The starting design is a nanobody directed at a DUF2249 domain-containing protein from Xanthomonadaceae, and the model finds no reliable way to seat it on that target. All structures and binding effects described here are computed, and none has been measured.

Target sequence: MRIRLDLRHLPPPEPMERILDALSTLAPGQWLDASTPMRPLPLWSLLGRDGFAWRLLEDAPGHARMAIWQRGDAAASVSVEASAPP

Starting nanobody: QVQLQESGGGLVQAGGSLRLSCAASGSISIIFATDWDRQAPGKQRELVATITDDDETEYADSVKGRFTISRDNAKNTVYLQMNSLKPEDTAVYYCNALIRRPGRLAKVYWGQGTQVTVSS

Predicted starting complex, target first:
């Protein structure tokens, strides 16, 4: 199940805070589809250490879009592949 | 707890330089990244520069080539070297950092801000 967050209108560091809050409640089979105004550079190290998988879906000026889910969650992974551009 | 303290602000003439410091103290497991943001009166806060725990950096277009972010791991301190300052750089500069305390989830911490004023 996709949880969509469009955070491109928020000033720093609010996009990061909103992503962290959403990740704290992410359930099995869910994945976060987050859009931010800039690539959230510190997030990658945190995700790897905290047992999340991720995929950058879009990386353009003013729009970084990413999928994030719990590592090993096959249902979420399949849902991401069905929704992601090639 | 965790505290961030900015220093190095002040009044400077256009073309001058300042070095801002952001020192983190307290019970810290990891600092994933530190940002400098700024807010001019009546304007929305904007990102100025960021540095990650593996030294990846990013800058706002308006400061590229003039500002340099760096860090000293031993002191848990991040610096912003600001050269070729312009009146439009006048703002309160804030550091914030994504920090994990031992046994806690990571969260964003803020400093109180330091005023930078650039006169013509």
């Amino acid at each position: 199940m996709r949880i969509r967050l469009d955070l491109r209108h928020l000033p720093p560091p609010e996009p990061m805070e909103r992503i962290l809050d959403a990740l704290s409640t992410l359930a099995p089979g869910q994945w976060l589809d987050a859009s931010t105004p800039m690539r959230p550079l510190p997030l990658w190290s945190l995700l790897g250490r905290d047992g999340f998988a991720w995929r950058l879906l879009e990386d353009a000026p003013g729009h970084a879009r990413m999928a994030i889910w719990q590592r090993g969650d096959a249902a979420a992974s399949v849902s991401v592949e069905a929704s992601a551009p090639p | 707890q965790v505290q961030l303290q900015e220093s190095g602000g002040g009044l400077v003439q256009a073309g001058g330089s300042l070095r801002l410091s952001c020192a983190a103290s307290g019970s810290i497991s990891i600092i994933f990244a530190t940002d400098w943001d700024r807010q001019a009166p009546g304007k929305q806060r904007e990102l100025v520069a960021t540095i990650t725990d593996d030294d990846e950096t990013e800058y706002a277009d308006s400061v590229k080539g003039r500002f340099t972010i760096s860090r000293d791991n031993a002191k848990n301190t991040v610096y912003l070297q600001m050269n070729s300052l312009k009146p439009e750089d006048t703002a309160v500069y804030y550091c914030n950092a994504l920090i994990r305390r031992p046994g806690r989830l990571a969260k964003v911490y803020w400093g109180q801000g330091t005023q930078v004023t650039v006169s013509s």

Residues are numbered sequentially along each chain, not by an antibody scheme. Every swap is in the binder, and each mutant is built on and compared with the running best, initially the starting design.

## Mutant 1: Glu58 to Ala

Glu58 lies in CDR2 and, without a settled pose, has no assignable partner. With Ala there, predicted binding is about the same. The pose stays uncertain, and the swap is dropped.

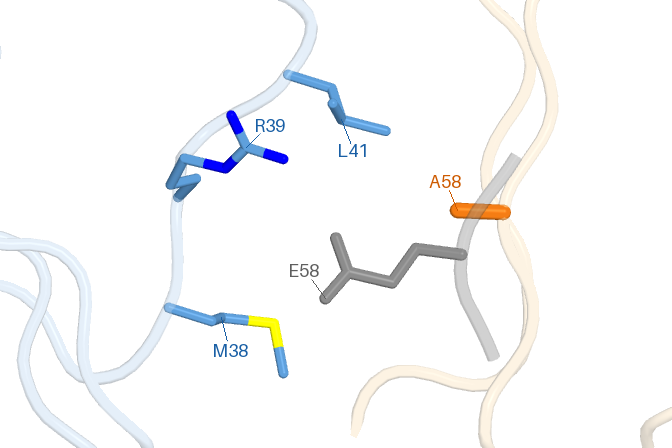
Glu58 to Ala near target Met38, Arg39 and Leu41, with the old side chain gray, the new one orange and target residues blue. Each close-up shows one of several predicted models, with close polar atoms joined by dashes; the text follows the consensus of the predictions, so the two can differ.

## Mutant 2: Leu98 to His

Leu98 in CDR3, also without assignable contacts, becomes the more polar His. Predicted affinity decreases. Neither version docks convincingly, so contacts cannot explain the loss, and Leu stays.

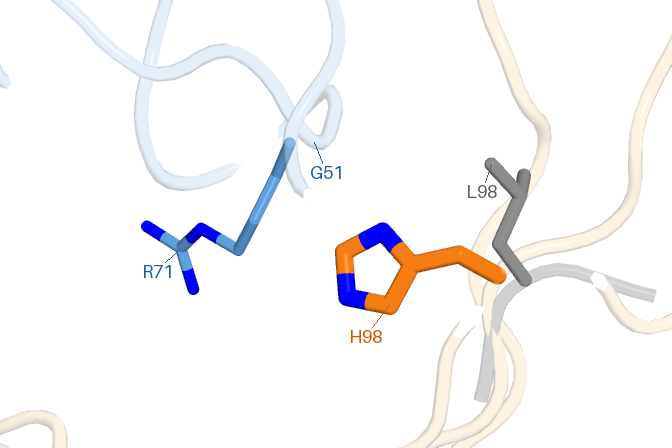
Leu98 to His near target Gly51 and Arg71, with the old binder laid onto the new pose.

## Mutant 3: Ile30 to Tyr

Ile30 in CDR1, with no defined partner, becomes Tyr. This mutant is more likely to bind, by the model, and becomes the running best. A pose emerges in which Tyr30 lies against target Arg49 and hydrogen-bonds to it. Tyrosine offers arginine both a flat ring and a hydroxyl, which probably helps anchor the loop.

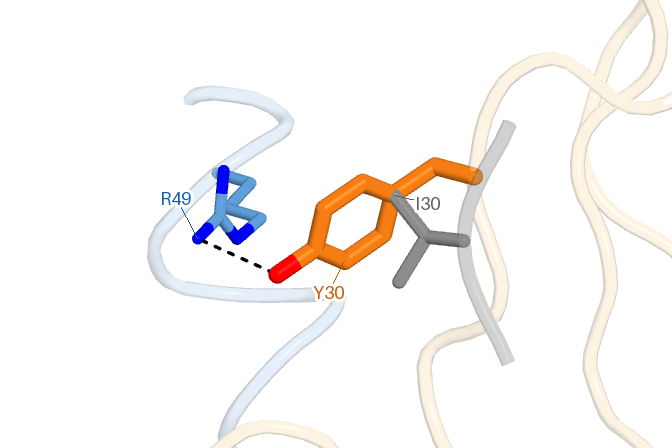
Ile30 to Tyr beside target Arg49.

## Mutant 4: Ala33 to Gly

Ala33 in CDR1 rests against target Pro42, and Gly removes its methyl group. The result is a large predicted gain, and the swap is carried forward. Gly33 only grazes Pro42, while binder Glu58 now leans on target Arg39. The methyl may have kept the surfaces from settling together: a contact is not always a benefit.

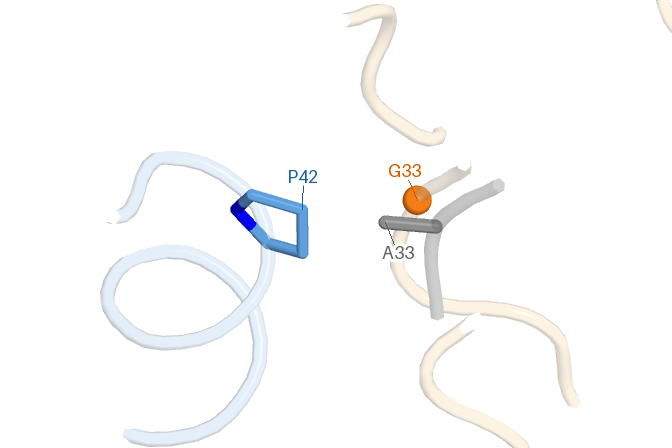
Ala33 to Gly beside target Pro42.

## Mutant 5: Ala106 to Pro

Ala106 in CDR3 lightly brushes target Leu20 and Leu46. Swapping it for Pro leaves predicted affinity essentially unchanged. The ring sits more snugly on Leu46, apparently to little net effect, and the running best stands.

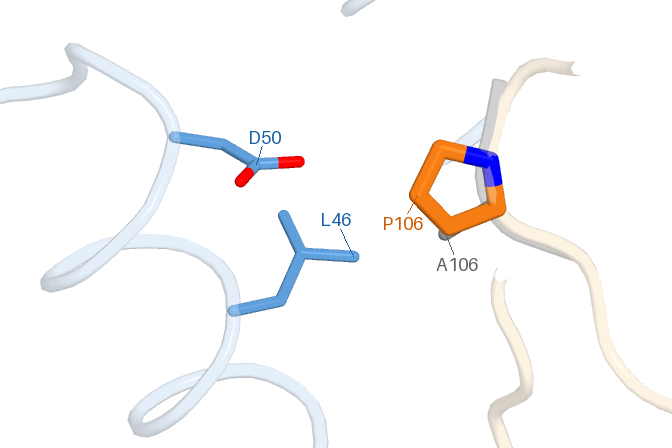
Ala106 to Pro near target Leu46 and Asp50.

## Mutant 6: Val108 to Ile

Val108 in CDR3 nestles against target Pro13, Met16 and Glu17. With Ile, predicted binding holds level. The larger side chain meets the same residues, suggesting that either suits this patch, and the swap is set aside.

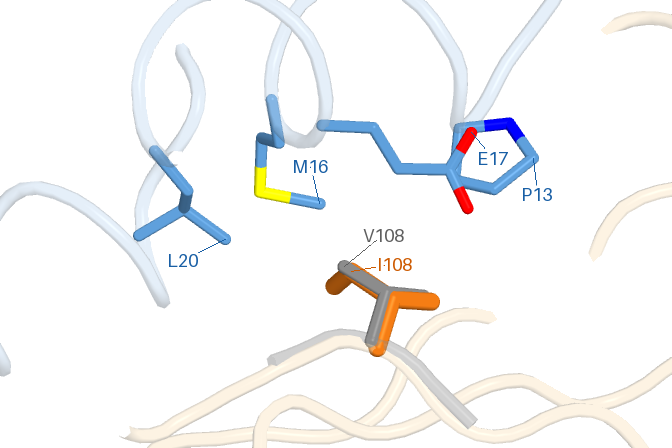
Val108 to Ile among target Pro13, Met16, Glu17 and Leu20.

## Mutant 7: Phe32 to Lys

Phe32 in CDR1 covers Ser45, Leu46 and Arg49 on a target helix. With Lys in its place, predicted binding is much weaker, so Phe stays.

Lys32 still reaches Ser45 and Leu46 and hydrogen-bonds to the serine, but it puts a positive charge near Arg49. Despite added packing elsewhere, binder Tyr30 loses its hydrogen bond to Arg49, and binder Leu98 leaves target Leu20. Repulsion and loss of the ring are the likely causes.

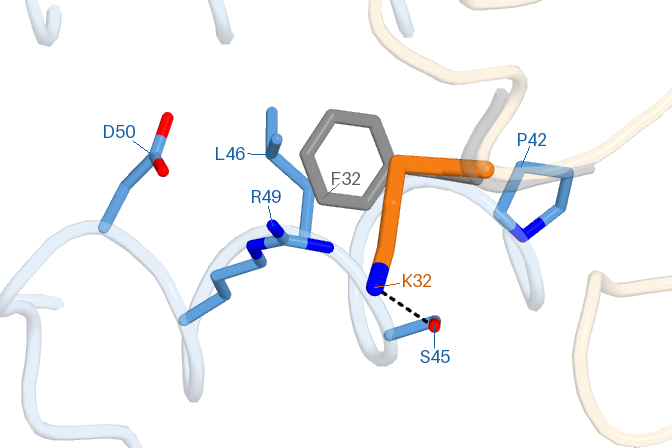
Phe32 to Lys near target Ser45, Leu46 and Arg49.

## Mutant 8: Asp53 to Glu

Asp53 in CDR2 hydrogen-bonds to target Ser45, and Glu extends the same charge by one carbon. This mutant is expected to be a weaker binder and is dropped. Glu53 only skims the serine, and binder Arg100 comes near the like-charged target Arg49. The hydrogen bond seems to require the shorter reach.

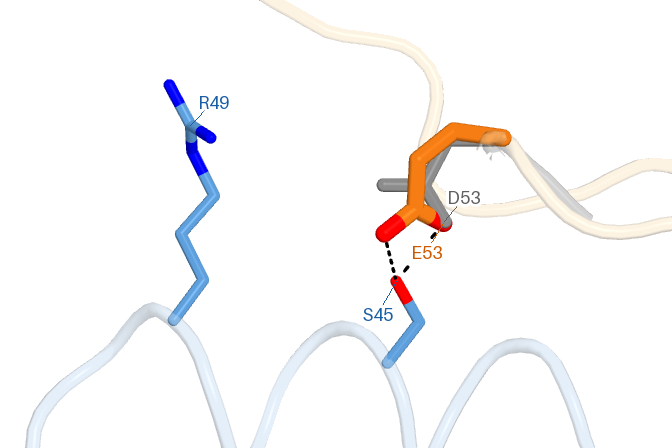
Asp53 to Glu near target Ser45 and Arg49.

## Mutant 9: Thr52 to Trp

Thr52 in CDR2 sits against target Leu41. Swapping in Trp brings a large predicted loss, and Thr is retained. The model can no longer place the binder reliably, perhaps because the bulky indole has no room here.

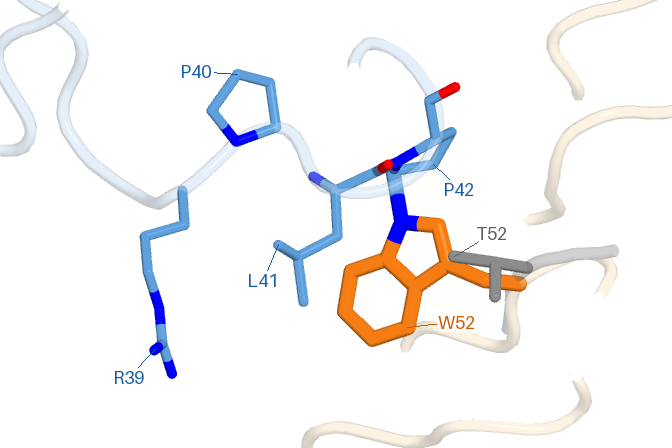
Thr52 to Trp near target Arg39, Pro40, Leu41 and Pro42.

## Mutant 10: Ala106 to Val

Ala106, in faint contact with target Leu20 and Leu46, becomes Val. Predicted affinity decreases, and the swap is discarded.

Val106 presses on Leu46, but the binder's framework residues Gln44 and Arg45 lose hydrogen bonds to the backbone of target His9 and Pro12, respectively. Binder Asn96 also leaves target Pro13. The branched side chain may shift the binder, buying a local contact at the cost of distant ones.

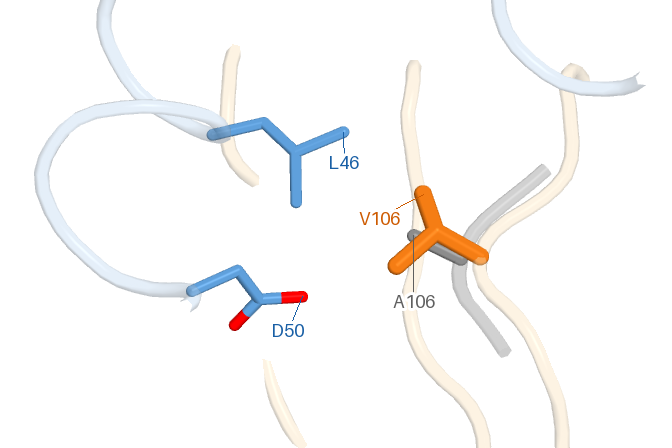
Ala106 to Val near target Leu46 and Asp50.

## Mutant 11: Thr52 to Ile, Thr57 to Ile, Arg100 to Tyr

In CDR2, Thr52 rests on target Leu41 and Thr57 grazes it, while Arg100 in CDR3 forms a salt bridge with target Asp50. With all three replaced, the design is far less likely to bind, by the model, and is dropped. No dependable pose remains. Crowding at Leu41 or removal of the charge pair could be responsible, but the effects cannot be separated.

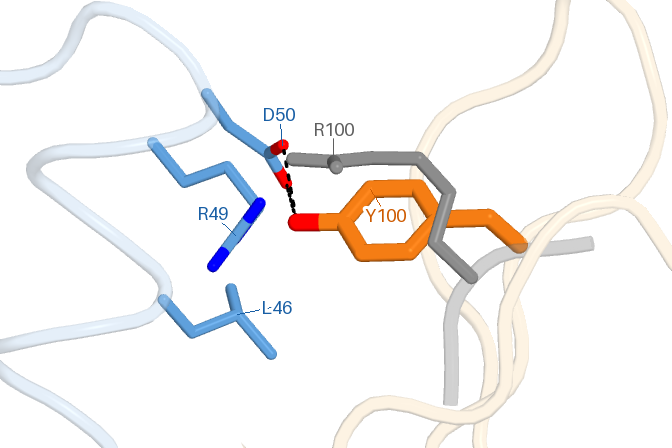
Arg100 to Tyr near target Leu46, Arg49 and Asp50.

## Mutant 12: Glu58 to Gln, Ala106 to Pro, Val108 to Ile

Binder Glu58 lies against target Arg39 in a salt bridge. Binder Ala106 brushes target Leu20 and Leu46, and binder Val108 contacts target Pro13, Met16 and Glu17. With the three swaps, predicted binding is stronger, and all enter the running best.

Gln58 trades the salt bridge for a hydrogen bond to the Arg39 backbone and contact with target Met38 and Leu41. Pro106 settles on Leu46, and Ile108 extends its reach to Leu20. The two CDR3 swaps were neutral singly, so the gain may come from Gln58 or from the combination.

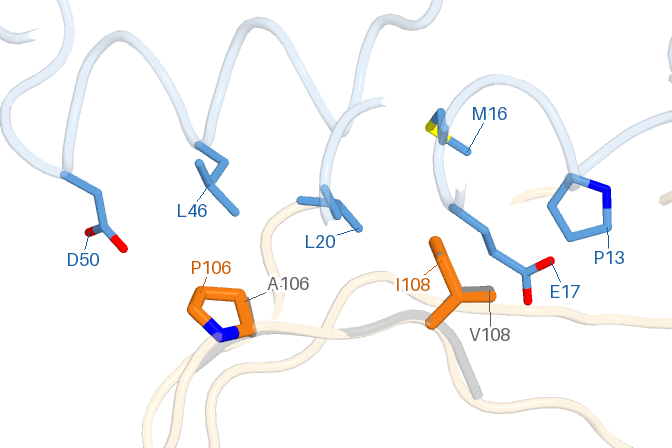
Val108 to Ile and Ala106 to Pro near target Pro13, Met16, Glu17, Leu20 and Leu46.

## Mutant 13: Lys107 to Arg

Lys107 in CDR3 just reaches target Leu20. With Arg, predicted affinity is much the same, and Lys stays. Arg107 makes no lasting target contact, suggesting a peripheral position.

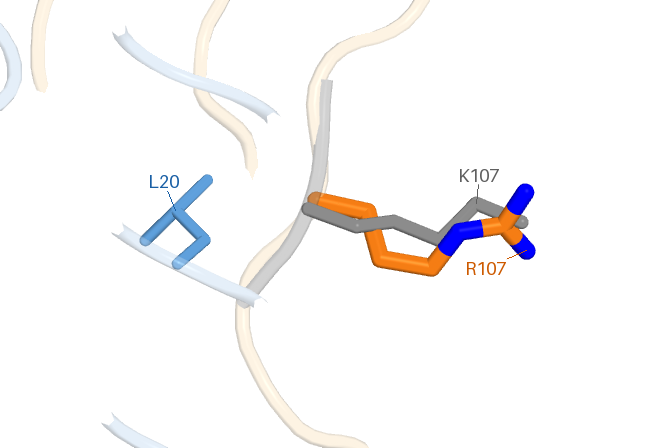
Lys107 to Arg near target Leu20.

## Mutant 14: Pro106 to Gly

Binder Pro106 rests on target Leu46. Replacing it with flexible Gly gives no clear predicted gain or loss, so Pro remains. Gly106 only skims target Leu20 and Leu46, implying that the ring's packing and rigidity contribute little.

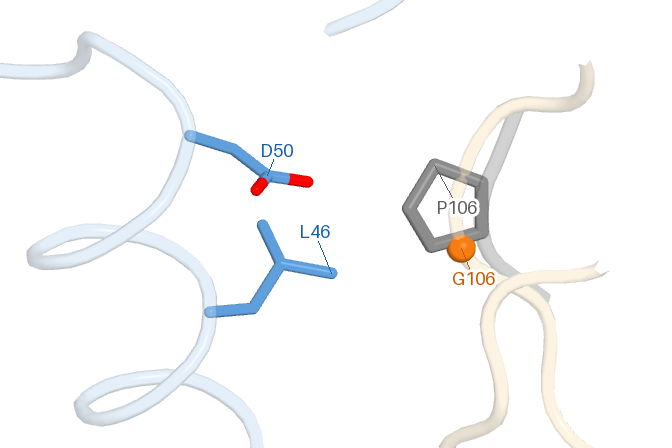
Pro106 to Gly near target Leu46 and Asp50.

## Mutant 15: Asp35 to Val, Pro106 to Asp, Ile108 to Pro

Asp35 in CDR1 grazes target Met16 and Pro42. In CDR3, Pro106 meets target Leu46, and Ile108 spans target Pro13, Met16, Glu17 and Leu20. Predicted affinity decreases sharply with these swaps, and none is kept.

Val35 brushes only Pro42, Asp106 brings negative charge near target Asp50, and Pro108 gives up Pro13 and Leu20. Binder Arg45 now leans on target Pro12 but loses its hydrogen bond there and its salt bridge with target Glu14. Repulsion and these lost contacts may all contribute.

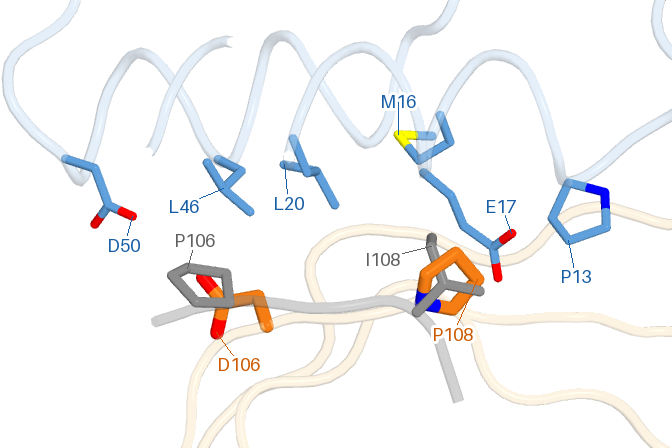
Ile108 to Pro and Pro106 to Asp near target Pro13, Met16, Leu20, Leu46 and Asp50.

## Mutant 16: Thr52 to Ile, Thr57 to Met, Leu98 to Val

Binder Thr52 and, marginally, Thr57 touch target Leu41, while binder Leu98 bridges target Leu20, Pro42 and Leu46. The triple mutant is expected to be a much weaker binder and is discarded.

Ile52 adds contact with Pro42, and Met57 remains marginal. Val98 meets target Met16 and Pro42 but neither leucine, and binder Arg45 loses its salt bridge with target Glu14. Extra bulk at 52 and shorter reach at 98 are both plausible causes.

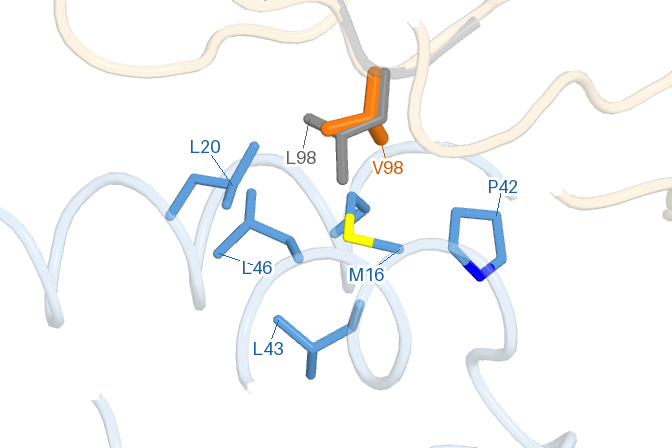
Leu98 to Val among target Met16, Leu20, Pro42, Leu43 and Leu46.

## Mutant 17: Leu98 to Ile

Binder Leu98, lying against target Leu20, Pro42 and Leu46, becomes its isomer Ile. Predicted binding is about unchanged, and Leu stays. Ile98 contacts target Pro42 and Leu43, and binder Phe32 picks up target Asp50. Hydrophobic volume may matter more here than the exact partners.

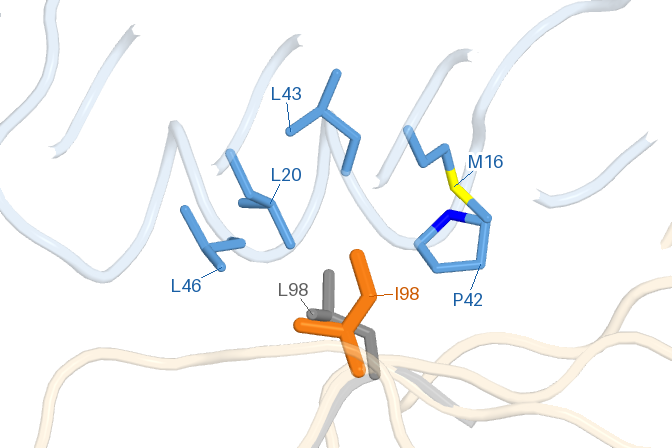
Leu98 to Ile among target Met16, Leu20, Pro42, Leu43 and Leu46.

## Mutant 18: Phe32 to Tyr, Leu98 to Gln, Ile108 to Ala

Binder Phe32 covers target Ser45, Leu46 and Arg49. In CDR3, Leu98 meets target Leu20, Pro42 and Leu46, and Ile108 lies on target Pro13, Met16, Glu17 and Leu20. Swapping all three causes a large predicted loss, leaving the running best in place.

Tyr32 hydrogen-bonds to target Asp50, but Gln98 puts a polar group against target Met16 and Pro42, and Ala108 hardly reaches its patch. Binder Arg45 loses its polar links to target Pro12 and Glu14. Reduced hydrophobic packing is a likely cause, though no single swap can be blamed.

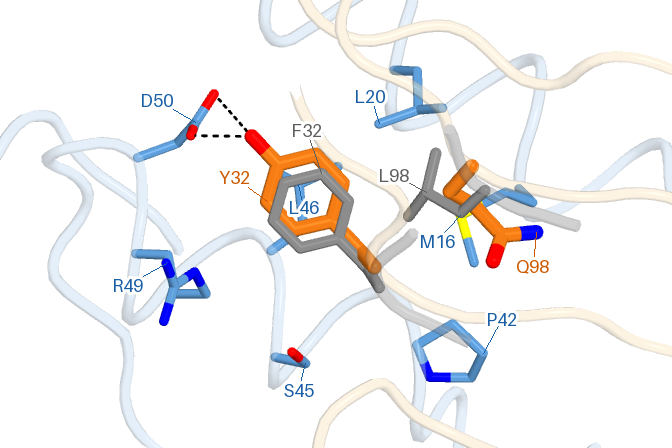
Phe32 to Tyr and Leu98 to Gln near target Met16, Pro42, Leu46, Arg49 and Asp50.

## What this target wants

The overall best is mutant 12, which carries Ile30 to Tyr, Ala33 to Gly, Glu58 to Gln, Ala106 to Pro and Val108 to Ile. Its interface is confidently modelled, and its predicted binding is much stronger than the starting design's.

Final nanobody: QVQLQESGGGLVQAGGSLRLSCAASGSISYIFGTDWDRQAPGKQRELVATITDDDETQYADSVKGRFTISRDNAKNTVYLQMNSLKPEDTAVYYCNALIRRPGRLPKIYWGQGTQVTVSS

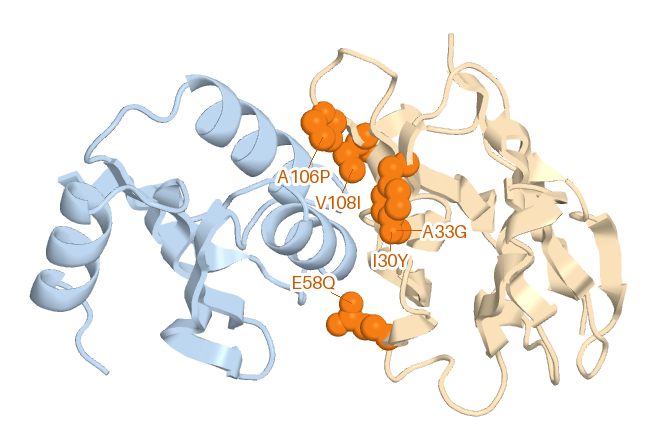
The final complex, with the target pale blue, the binder pale orange and side chains that differ from the start as orange spheres.

The predictions favor hydrophobic cover for the target's helices: an aromatic Phe at binder position 32, Leu or Ile at 98, and Ile or Val at 108. Against target Leu41 and Pro42 they favor compact binder residues, Gly33 and Thr52, with Gln58 fitting alongside.

Polar contacts complete the modelled interface. Target Arg49 takes a hydrogen bond from binder Tyr30 and salt bridges from binder Asp53 and Asp54, with Asp53 also bonding to target Ser45. Binder Arg100 pairs with target Asp50. The framework takes part too: its Asp37, Gln44, Arg45 and Trp110 cover the target loop from Pro11 to Pro13, and Arg45 pairs with target Glu14.

The predictions disfavor positive charge at binder position 32, great bulk at 52 and a longer acid at 53. Position 106 accepts Ala, Pro or Gly but fares worse with branched Val. More broadly, they argue against a snugger local fit that costs the framework its hold on the target's proline-rich loop.